# Reading an antibody interface on an archaeal EAL domain-containing protein

The target, an EAL domain-containing protein from Archaea or possibly one domain of it: MSTYKVVFHLYEFKRSQIALSYIHNLFDDLGMDQVDFELVLNGSGVKLMKKESRFKSFLNNIAKRGVTFAVCANSLDDLGIEEEELLDFAEIVSAGVSELVKKQNQGWAYVKP

The starting antibody Fv, numbered sequentially along each chain: VH: QVQLVQSGAEVKKPGSSVKVSCKASGGAVRKQIFSWVRQAPGQGLEWMGWINPYKGTTNYAQKFQGRVIITADESSNTAYMELNSLKSEDTAVYYCAKEEFSITIDGNNLTATETFIWGQGTMVTVSS VL: DIVLTQTPLSLPVSLGDQASISCRSSQSVVDSDNNSQLHWYLQKPGQSPKLLIYKASNRDSGVPDRFSGSGSGTDFTLKISRVEAEDLGVYFCSQVTFDFSWTFGAGTKLELK

This is the structural model for those sequences.
């Protein structure tokens, strides 16, 4: 079994491009078909998932291929962002930190770009 | 190199159903998305739907909703398309296709490309 | 609801002619990444379609340089500088929507006069 399980953590929106570049490097090196991947977004990082995101086409394509995007509800509340402002494939979780703990307890490797 | 091999030609009566199989072999096939496209004699290509076998999700063209069922068996790397309530206008070659997906970085842009690799086609003839 | 309109539907040629095939999309291309997933396929008699051009202008591996694609926005063109016998068949353009529905043009039959 060579399937990798990786959870990325995006806390700051300004690091979005670097994080996505690392995702690309990971998929290019390991093969997208060999990686189960989730991006957890909290803090200002949740802004990446807004419908006007300049990365929306890329995000949409990797979501189709099974990448999951977990968006912290508390961070959305703190920033006044409504669920209807998010891309369709964004999955709201009650707390980003809890999602990170759950994935790591399930054996997912943690990466914070 | 992924290769797609489809089940053989079928002759069906109106009102019946057909189930066409498409087996992927060679290369890495996990998380592959399969589309079904048909072509009536002398006509163009009609996309019917796709399945993501890893997630078990489907997307059906509006024309075929309610009549088409697309399934997959990940253990055998096989996708299936079932079309119900057949009519003579359903006579066509049915293709499975694998979506090729790639990511490209061009300067500051990350882009994705999706194209089809096609199976050999399965002729389904609906006649009384 | 995206419609791809190909013109002409039939293109009679002599070998050695230049050929030009148009594909027009009913809606503008995806704005945020400046790319469209507009592709060209050739279907020779008795064969399944094969990719020629991807993302409007990129030739697939092994496709001769007499084939070229161009266009942006809603208008796209496939050109063949010198038609050869092996180029005869039906040419289809295709596009995929943001919600991952595929559409095809009706096809252009390239045939001898």
């Amino acid at each position: 079994m060579s399937t990798y399980k990786v959870v990325f953590h995006l806390y700051e929106f300004k690091r979005s491009q670097i994080a996505l570049s690392y995702i690309h490097n990971l998929f290019d090196d390991l093969g997208m078909d060999q990686v189960d991947f989730e991006l957890v977004l909290n803090g200002s990082g949740v802004k990446l998932m807004k419908k006007e995101s300049r990365f929306k086409s890329f995000l949409n394509n990797i979501a189709k291929r099974g990448v999951t995007f977990a968006v912290c509800a508390n961070s959305l509340d703190d920033l006044g962002i409504e669920e209807e402002e998010l891309l369709d494939f964004a999955e709201i979780v009650s707390a980003g930190v809890s999602e990170l703990v759950k994935k790591q307890n399930q054996g997912w490797a943690y990466v914070k770009p | 190199q992924v290769q797609l091999v489809q089940s053989g030609a079928e002759v069906k009566k109106p009102g019946s159903s057909v189930k066409v199989s498409c087996k992927a072999s060679g290369g890495a096939v996990r998380k592959q998305i399969f589309s079904w496209v048909r072509q009536a004699p002398g006509q163009g290509l009609e996309w019917m739907g796709w399945i993501n076998p890893y997630k078990g999700t489907t997307n059906y063209a509006q024309k075929f909703q309610g009549r088409v069922i697309i399934t997959a068996d990940e253990s055998s790397n096989t996708a299936y398309m079932e079309l119900n309530s057949l009519k003579s206008e359903d006579t066509a070659v049915y293709y499975c296709a694998k979506e090729e997906f790639s990511i490209t970085i061009d300067g500051n842009n990350l882009t994705a490309t999706e194209t089809f690799i096609w199976g050999q086609g399965t002729m389904v003839t609906v006649s009384s | 609801d995206i419609v791809l309109t190909q013109t002409p539907l039939s293109l009679p040629v002599s070998l050695g002619d230049q050929a030009s095939i148009s594909c027009r999309s009913s809606q503008s291309v995806v704005d945020s990444d400046n790319n469209s997933q507009l592709h060209w396929y050739l279907q020779k008699p008795g064969q399944s379609p094969k990719l020629l051009i991807y993302k409007a202008s990129n030739r697939d591996s092994g496709v001769p340089d007499r084939f070229s694609g161009s266009g942006s926005g809603t208008d796209f063109t496939l050109k063949i500088s010198r038609v050869e016998a092996e180029d005869l068949g039906v040419y289809f353009c295709s596009q995929v929507t943001f919600d991952f529905s595929w559409t095809f043009g009706a096809g252009t039959k390239l045939e001898l006069k």

All structures and outcomes here are computed predictions, and real binding may differ.

## CDR-H1 and the end of a target helix

VH Ile33 rests against the target's Lys64 and Arg65. After VH Ile33Leu, is the binder predicted to attach better than before?

No, far less well, and no reliable pose emerges. Leucine is the same size as isoleucine but branches farther from the backbone, so shape probably matters here.

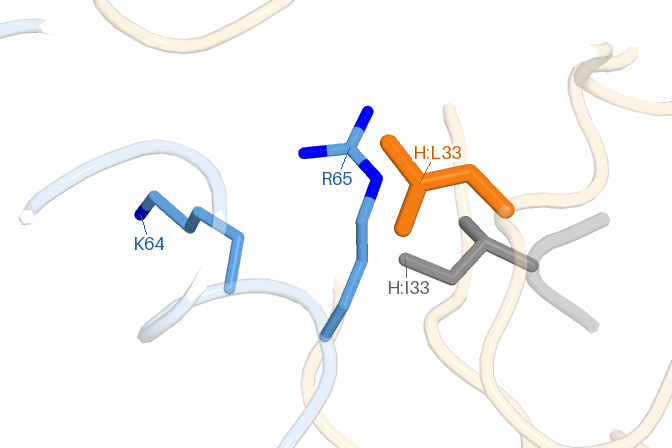
VH Ile33Leu is shown beside Lys64 and Arg65, with the old side chain gray, the new one orange and target residues blue. Each close-up shows one of several predicted models, with close polar atoms joined by dashes; the text goes by what most predictions agree on, which may be fewer bonds.

VH Glu99 forms salt bridges with the same two target residues that VH Ile33 touches. What does VH Ile33Glu/Glu99Asp do to predicted affinity?

It reduces it sharply, leaving the complex uncertain. Acids might seem suited to a basic patch, but glutamate may sacrifice nonpolar packing while the shorter aspartate struggles to reach. This design cannot separate the two effects.

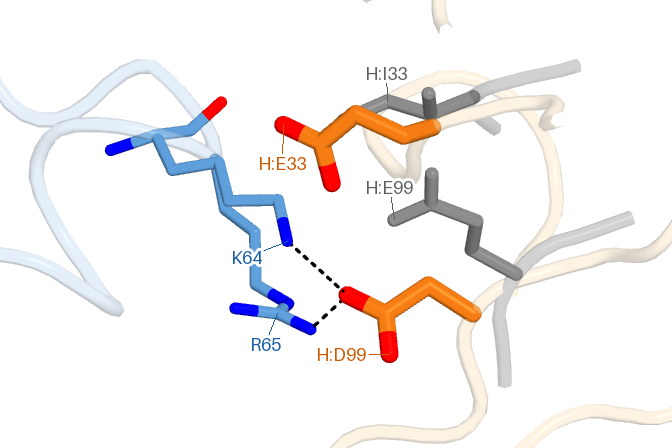
VH Ile33Glu/Glu99Asp is shown with the target's Lys64 and Arg65.

Is VH Ile33Thr, again at the contact with Lys64 and Arg65, expected to be good or bad for binding?

Very bad, with no dependable pose. Threonine branches like isoleucine but is smaller and polar, which suggests that branching alone is not enough.

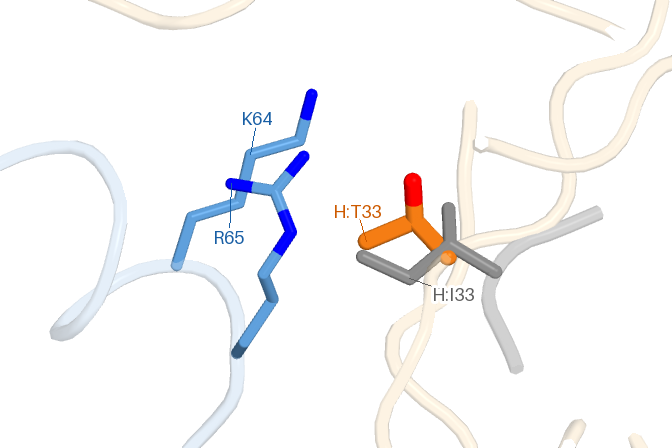
VH Ile33Thr is shown with the target's Lys64 and Arg65.

## Heavy and light loops across the site

VH Lys31 lies against the target's Asp33, hydrogen-bonds to the Val35 backbone and pairs with Asp36. VH Ile105 touches His24, and VL Phe100 covers Asn60, Asn61 and Lys64. Is VH Lys31Arg/Ile105Asn with VL Phe100Leu a predicted improvement over the running best, still the starting design?

Yes, and all three substitutions carry forward. VH Arg31 keeps the lysine's contacts, VH Asn105 trades His24 for a hydrogen bond to Ser21, and VL Leu100 retains Asn60 and Lys64. VH Glu99 also gains a backbone hydrogen bond with Arg65. The added polar contacts may help, but no substitution can be credited alone.

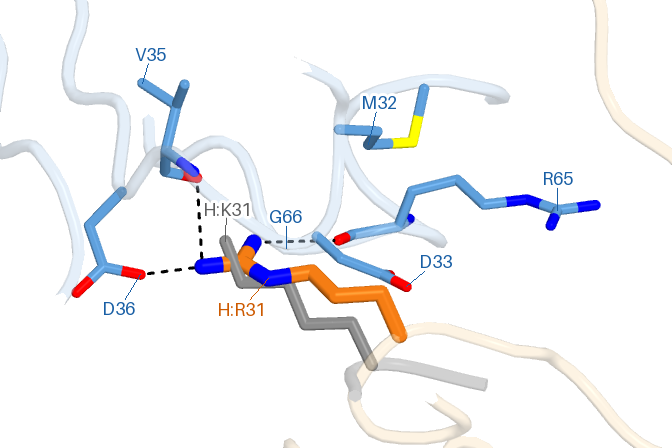
VH Lys31Arg is shown near the target's Asp33, Val35 and Asp36.

VH Asn52 hydrogen-bonds to the backbone of the target's Lys64, VH Leu110 sits against Leu20 and Phe58, and VL Phe98 makes a backbone hydrogen bond with Asn60. Does the modelled binder attach better after VH Asn52Thr/Leu110Phe with VL Phe98Leu?

No, it attaches much less well and cannot be placed with confidence. Threonine may be too short for the hydrogen bond, or phenylalanine may crowd the nonpolar patch. The VL substitution could also contribute.

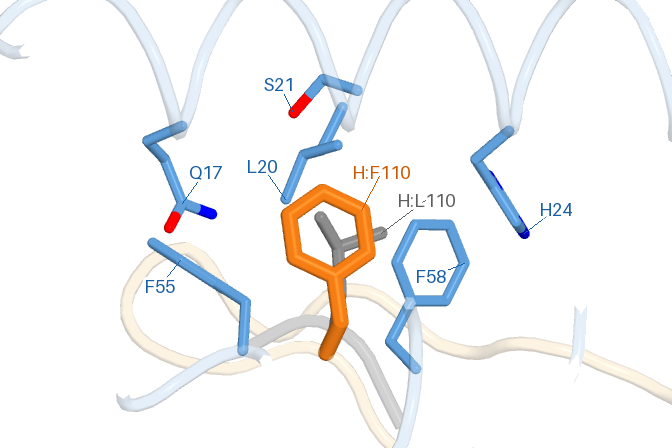
VH Leu110Phe is shown among target residues including Leu20, Phe55 and Phe58.

VH Tyr54 hydrogen-bonds to the target's Asp36, while VH Ile33 meets Lys64 and Arg65. What does VH Ile33Phe/Tyr54Asp do to computed affinity?

It lowers it greatly. VH Phe33 still touches both basic residues, but VH Asp54 finds no lasting partner. VH Glu99 and Glu114 lose their salt bridges to Lys64, although Glu99 gains one to Arg65. The ring may disturb this charge network, and the new aspartate may be repelled by Asp36.

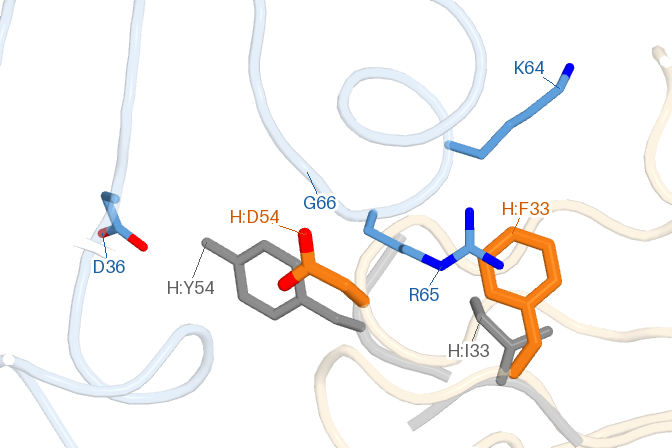
VH Ile33Phe/Tyr54Asp is shown with the target's Asp36, Lys64, Arg65 and Gly66.

VH Phe101 contacts the target's Met32, Asn61, Ile62 and Arg65, sharing the last with VH Ile33. Good or bad for predicted binding: VH Ile33Lys/Phe101Met?

Very bad, and no convincing pose forms. A lysine facing Lys64 and Arg65 is a likely source of repulsion, so the result says little about methionine itself.

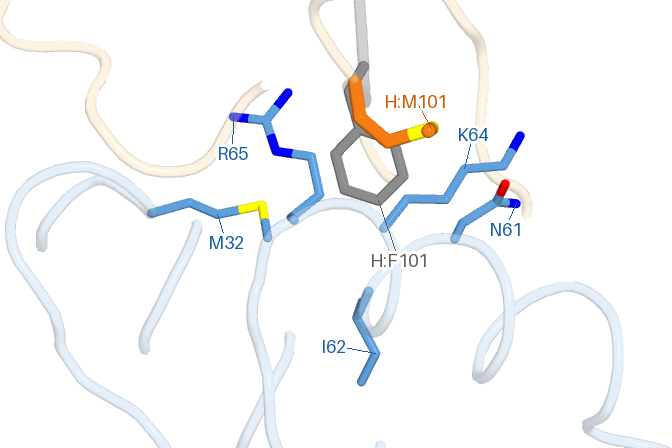
VH Phe101Met is shown among target residues including Met32, Asn61, Ile62 and Arg65.

## CDR-H2 and CDR-H3

VH Lys55 lies against the target's Gly66. Is VH Lys55Leu expected to improve on the running best?

No, it is a large step backward, with no trustworthy pose. The glycine contact does not explain so large a loss. Lysine's charge or flexibility may matter.

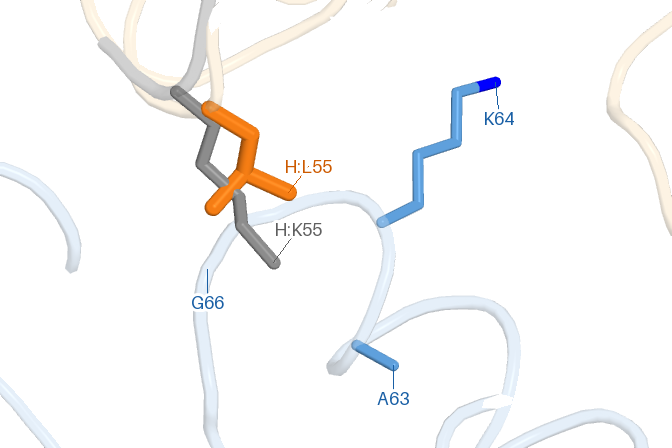
VH Lys55Leu is laid onto the earlier design's pose beside the target's Ala63, Lys64 and Gly66.

VH Asn105 hydrogen-bonds to the target's Ser21, whereas VL Asn35 has no consistent target contact. After VH Asn105Lys with VL Asn35Ala, is attachment predicted to be better?

No, it is about as before, and neither substitution is kept. VH Lys105 leans on His24 instead, and VL Ala35 stays uninvolved. VH position 105 seems able to exchange one contact for another.

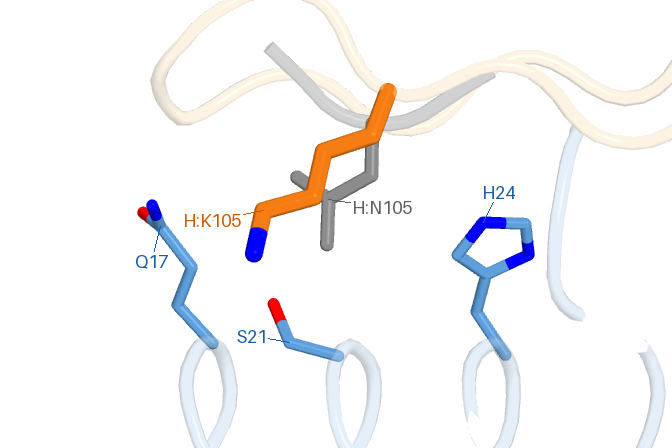
VH Asn105Lys is shown with the target's Gln17, Ser21 and His24.

VH Asn52 holds the backbone of the target's Lys64 through a hydrogen bond. What does VH Asn52Met do to modelled affinity?

It reduces it steeply, and the pose becomes unreliable. Methionine lacks the amide that probably anchors this loop. The earlier design containing VH Asn52Thr also lost that amide, which fits this reading.

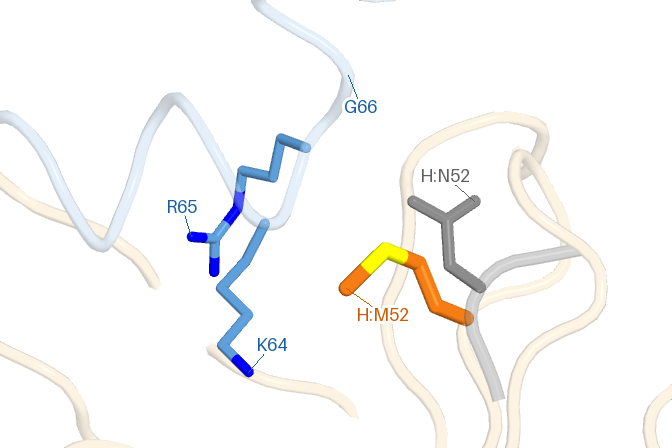
VH Asn52Met is shown with the target's Lys64, Arg65 and Gly66.

VH Phe101 spans the target's Met32, Asn61, Ile62 and Arg65. Is VH Phe101Leu, on its own, good or bad for computed binding?

Good, and it joins the running best. Leucine touches only Asn61 and Arg65, but VH Arg31 now reaches Met32, VH Glu114 settles against Lys64, and VL Ser32 hydrogen-bonds to the Arg54 backbone. A smaller nonpolar side chain may let the surrounding loops sit closer.

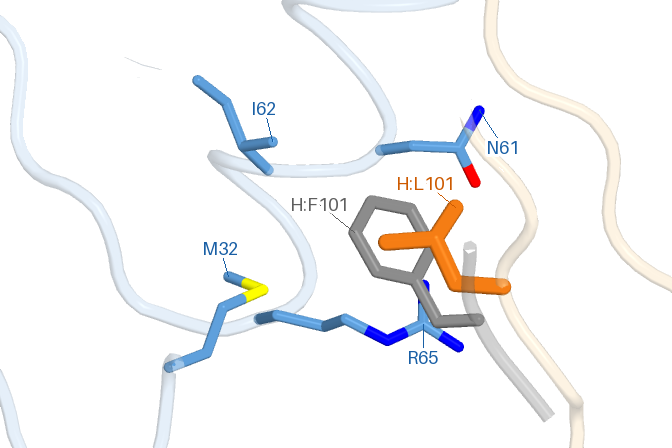
VH Phe101Leu is shown with the target's Met32, Asn61, Ile62 and Arg65.

## The long CDR-H3 loop and its neighbours

VH Leu110 nestles among the target's Leu20, His24, Phe55 and Phe58, and VH Asn105 bonds to Ser21. Is VH Asn105Leu/Leu110Ile a predicted improvement over the running best?

No, it is on par and is not adopted. VH Leu105 replaces the hydrogen bond with packing against Ser21 and His24, while VH Ile110 keeps every partner except His24. Both substitutions may be neutral, or their effects may cancel.

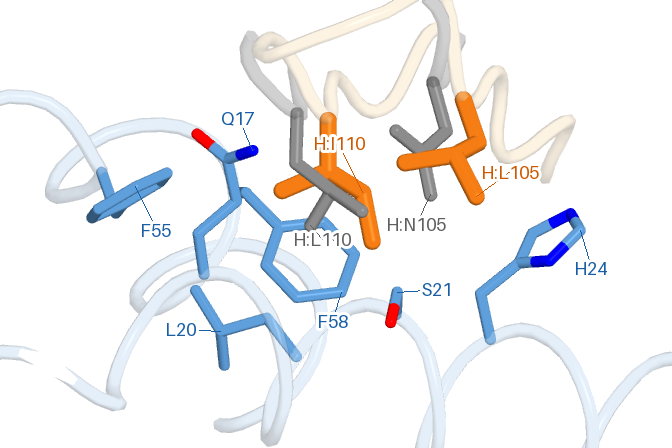
VH Asn105Leu/Leu110Ile is shown near the target's Leu20, Ser21, His24, Phe55 and Phe58.

VH Asn108 makes a backbone hydrogen bond with the target's Arg54, and VH Ile33 still rests on Lys64 and Arg65. Is the binder expected to attach better after VH Ile33Tyr/Asn108Gln?

No, far less well, and its placement is uncertain. The bulky tyrosine is the likelier cause, given how sensitive VH position 33 has been, but the glutamine is not tested separately.

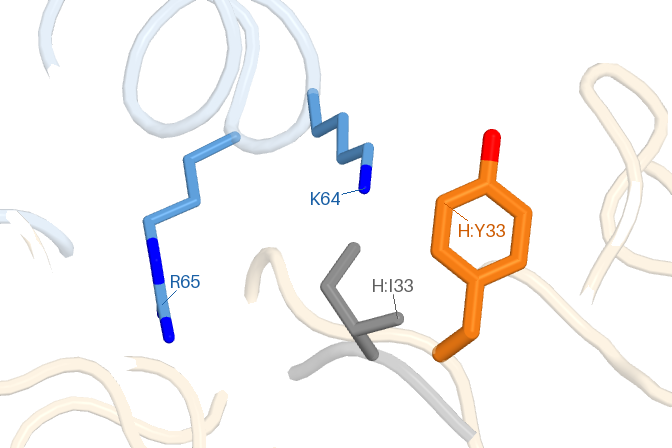
VH Ile33Tyr is shown with the target's Lys64 and Arg65.

VH Thr104 makes no persistent target contact, while VH Leu110 meets Leu20, His24, Phe55 and Phe58. What does VH Thr104Ser/Leu110Ile do to predicted affinity?

It raises it, and both substitutions are kept. VH Ser104 also has no steady partner, and VH Ile110 again gives up only His24. Farther away, VH Arg31 forms a salt bridge with the target's Asp33, VH Tyr54 packs against that residue, and VH Lys55 pairs with Asp36, while VH Arg30 releases both aspartates.

The local contacts do not explain the gain, though a subtle change in loop shape might. Because VH Leu110Ile also appeared in a design that only drew level, it cannot take the credit alone.

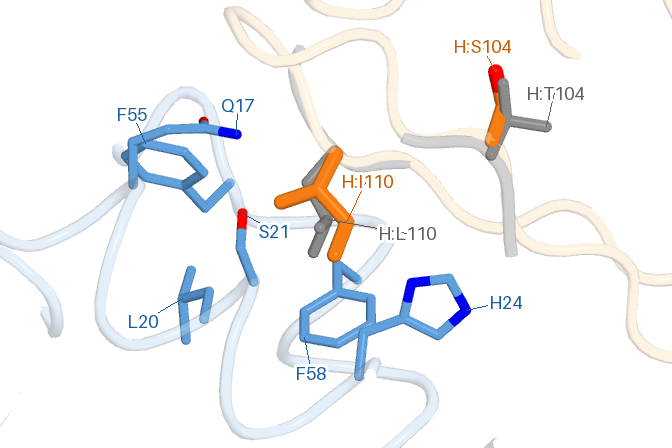
VH Thr104Ser/Leu110Ile is shown near the target's Leu20, His24, Phe55 and Phe58.

VH Ala112 fits against the target's Phe58 and Asn61 and makes a backbone hydrogen bond with Ser57. VL Phe98 touches Lys56, and VH Ile33 touches Lys64 and Arg65. Good or bad for modelled binding: VH Ile33Leu/Ala112Tyr with VL Phe98Gln?

Very bad, and the binder shifts position. VH Leu33 keeps only Arg65, VH Tyr112 contacts Ser57 and Phe58 but loses Asn61, and VL Gln98 trades Lys56 for a backbone hydrogen bond with Asn60. The newly gained salt bridges of VH Arg31 and Lys55 disappear. VH Ile33Leu was already damaging alone, and tyrosine may add crowding.

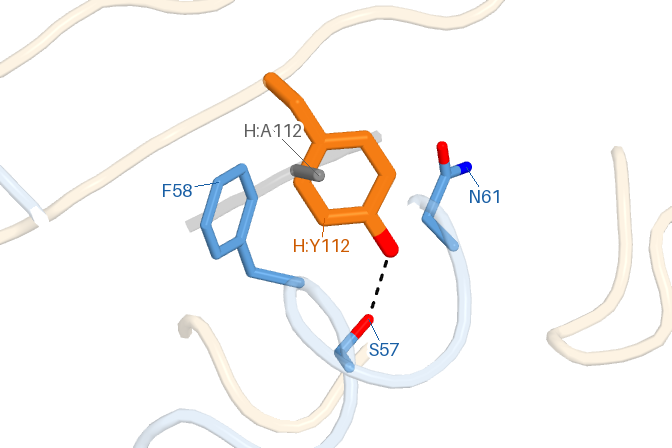
VH Ala112Tyr is shown with the target's Ser57, Phe58 and Asn61.

## The whole interface

The best design overall carries VH Lys31Arg/Phe101Leu/Thr104Ser/Ile105Asn/Leu110Ile and VL Phe100Leu. It has a confidently modelled interface and is predicted to bind far better than the starting design.

Its sequence is: VH: QVQLVQSGAEVKKPGSSVKVSCKASGGAVRRQIFSWVRQAPGQGLEWMGWINPYKGTTNYAQKFQGRVIITADESSNTAYMELNSLKSEDTAVYYCAKEELSISNDGNNITATETFIWGQGTMVTVSS VL: DIVLTQTPLSLPVSLGDQASISCRSSQSVVDSDNNSQLHWYLQKPGQSPKLLIYKASNRDSGVPDRFSGSGSGTDFTLKISRVEAEDLGVYFCSQVTFDLSWTFGAGTKLELK

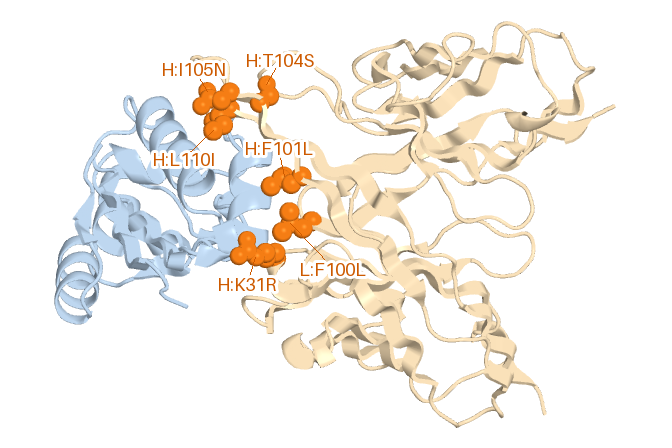
The final complex is shown with the target pale blue, the binder pale orange and the side chains that differ from the start as orange spheres.

Around the target's Lys64 and Arg65, the predictions favor isoleucine at VH 33, an amide at VH 52 to hold the backbone, and leucine over phenylalanine at VH 101. VH Trp50 adds packing, and VH Glu99 and Glu114 supply opposite charges. The target's acidic Asp33 and Asp36 are matched by basic VH Arg31 and Lys55, with VH Tyr54 alongside.

On the patch formed by the target's Leu20, Phe55 and Phe58, the favored designs place a medium-sized aliphatic side chain at VH 110, supported by VH Ile103 and a small residue at VH 112. VH 105 appears to accept polar or nonpolar side chains, while VL Phe98 and Leu100 cover Lys56 and Asn60.

The predictions argue most clearly against replacing VH Ile33, removing the amide at VH 52 or putting leucine at VH 55. They also disfavor new aromatic rings at VH 110 or 112 and like charges facing each other, though that evidence comes only from combined substitutions.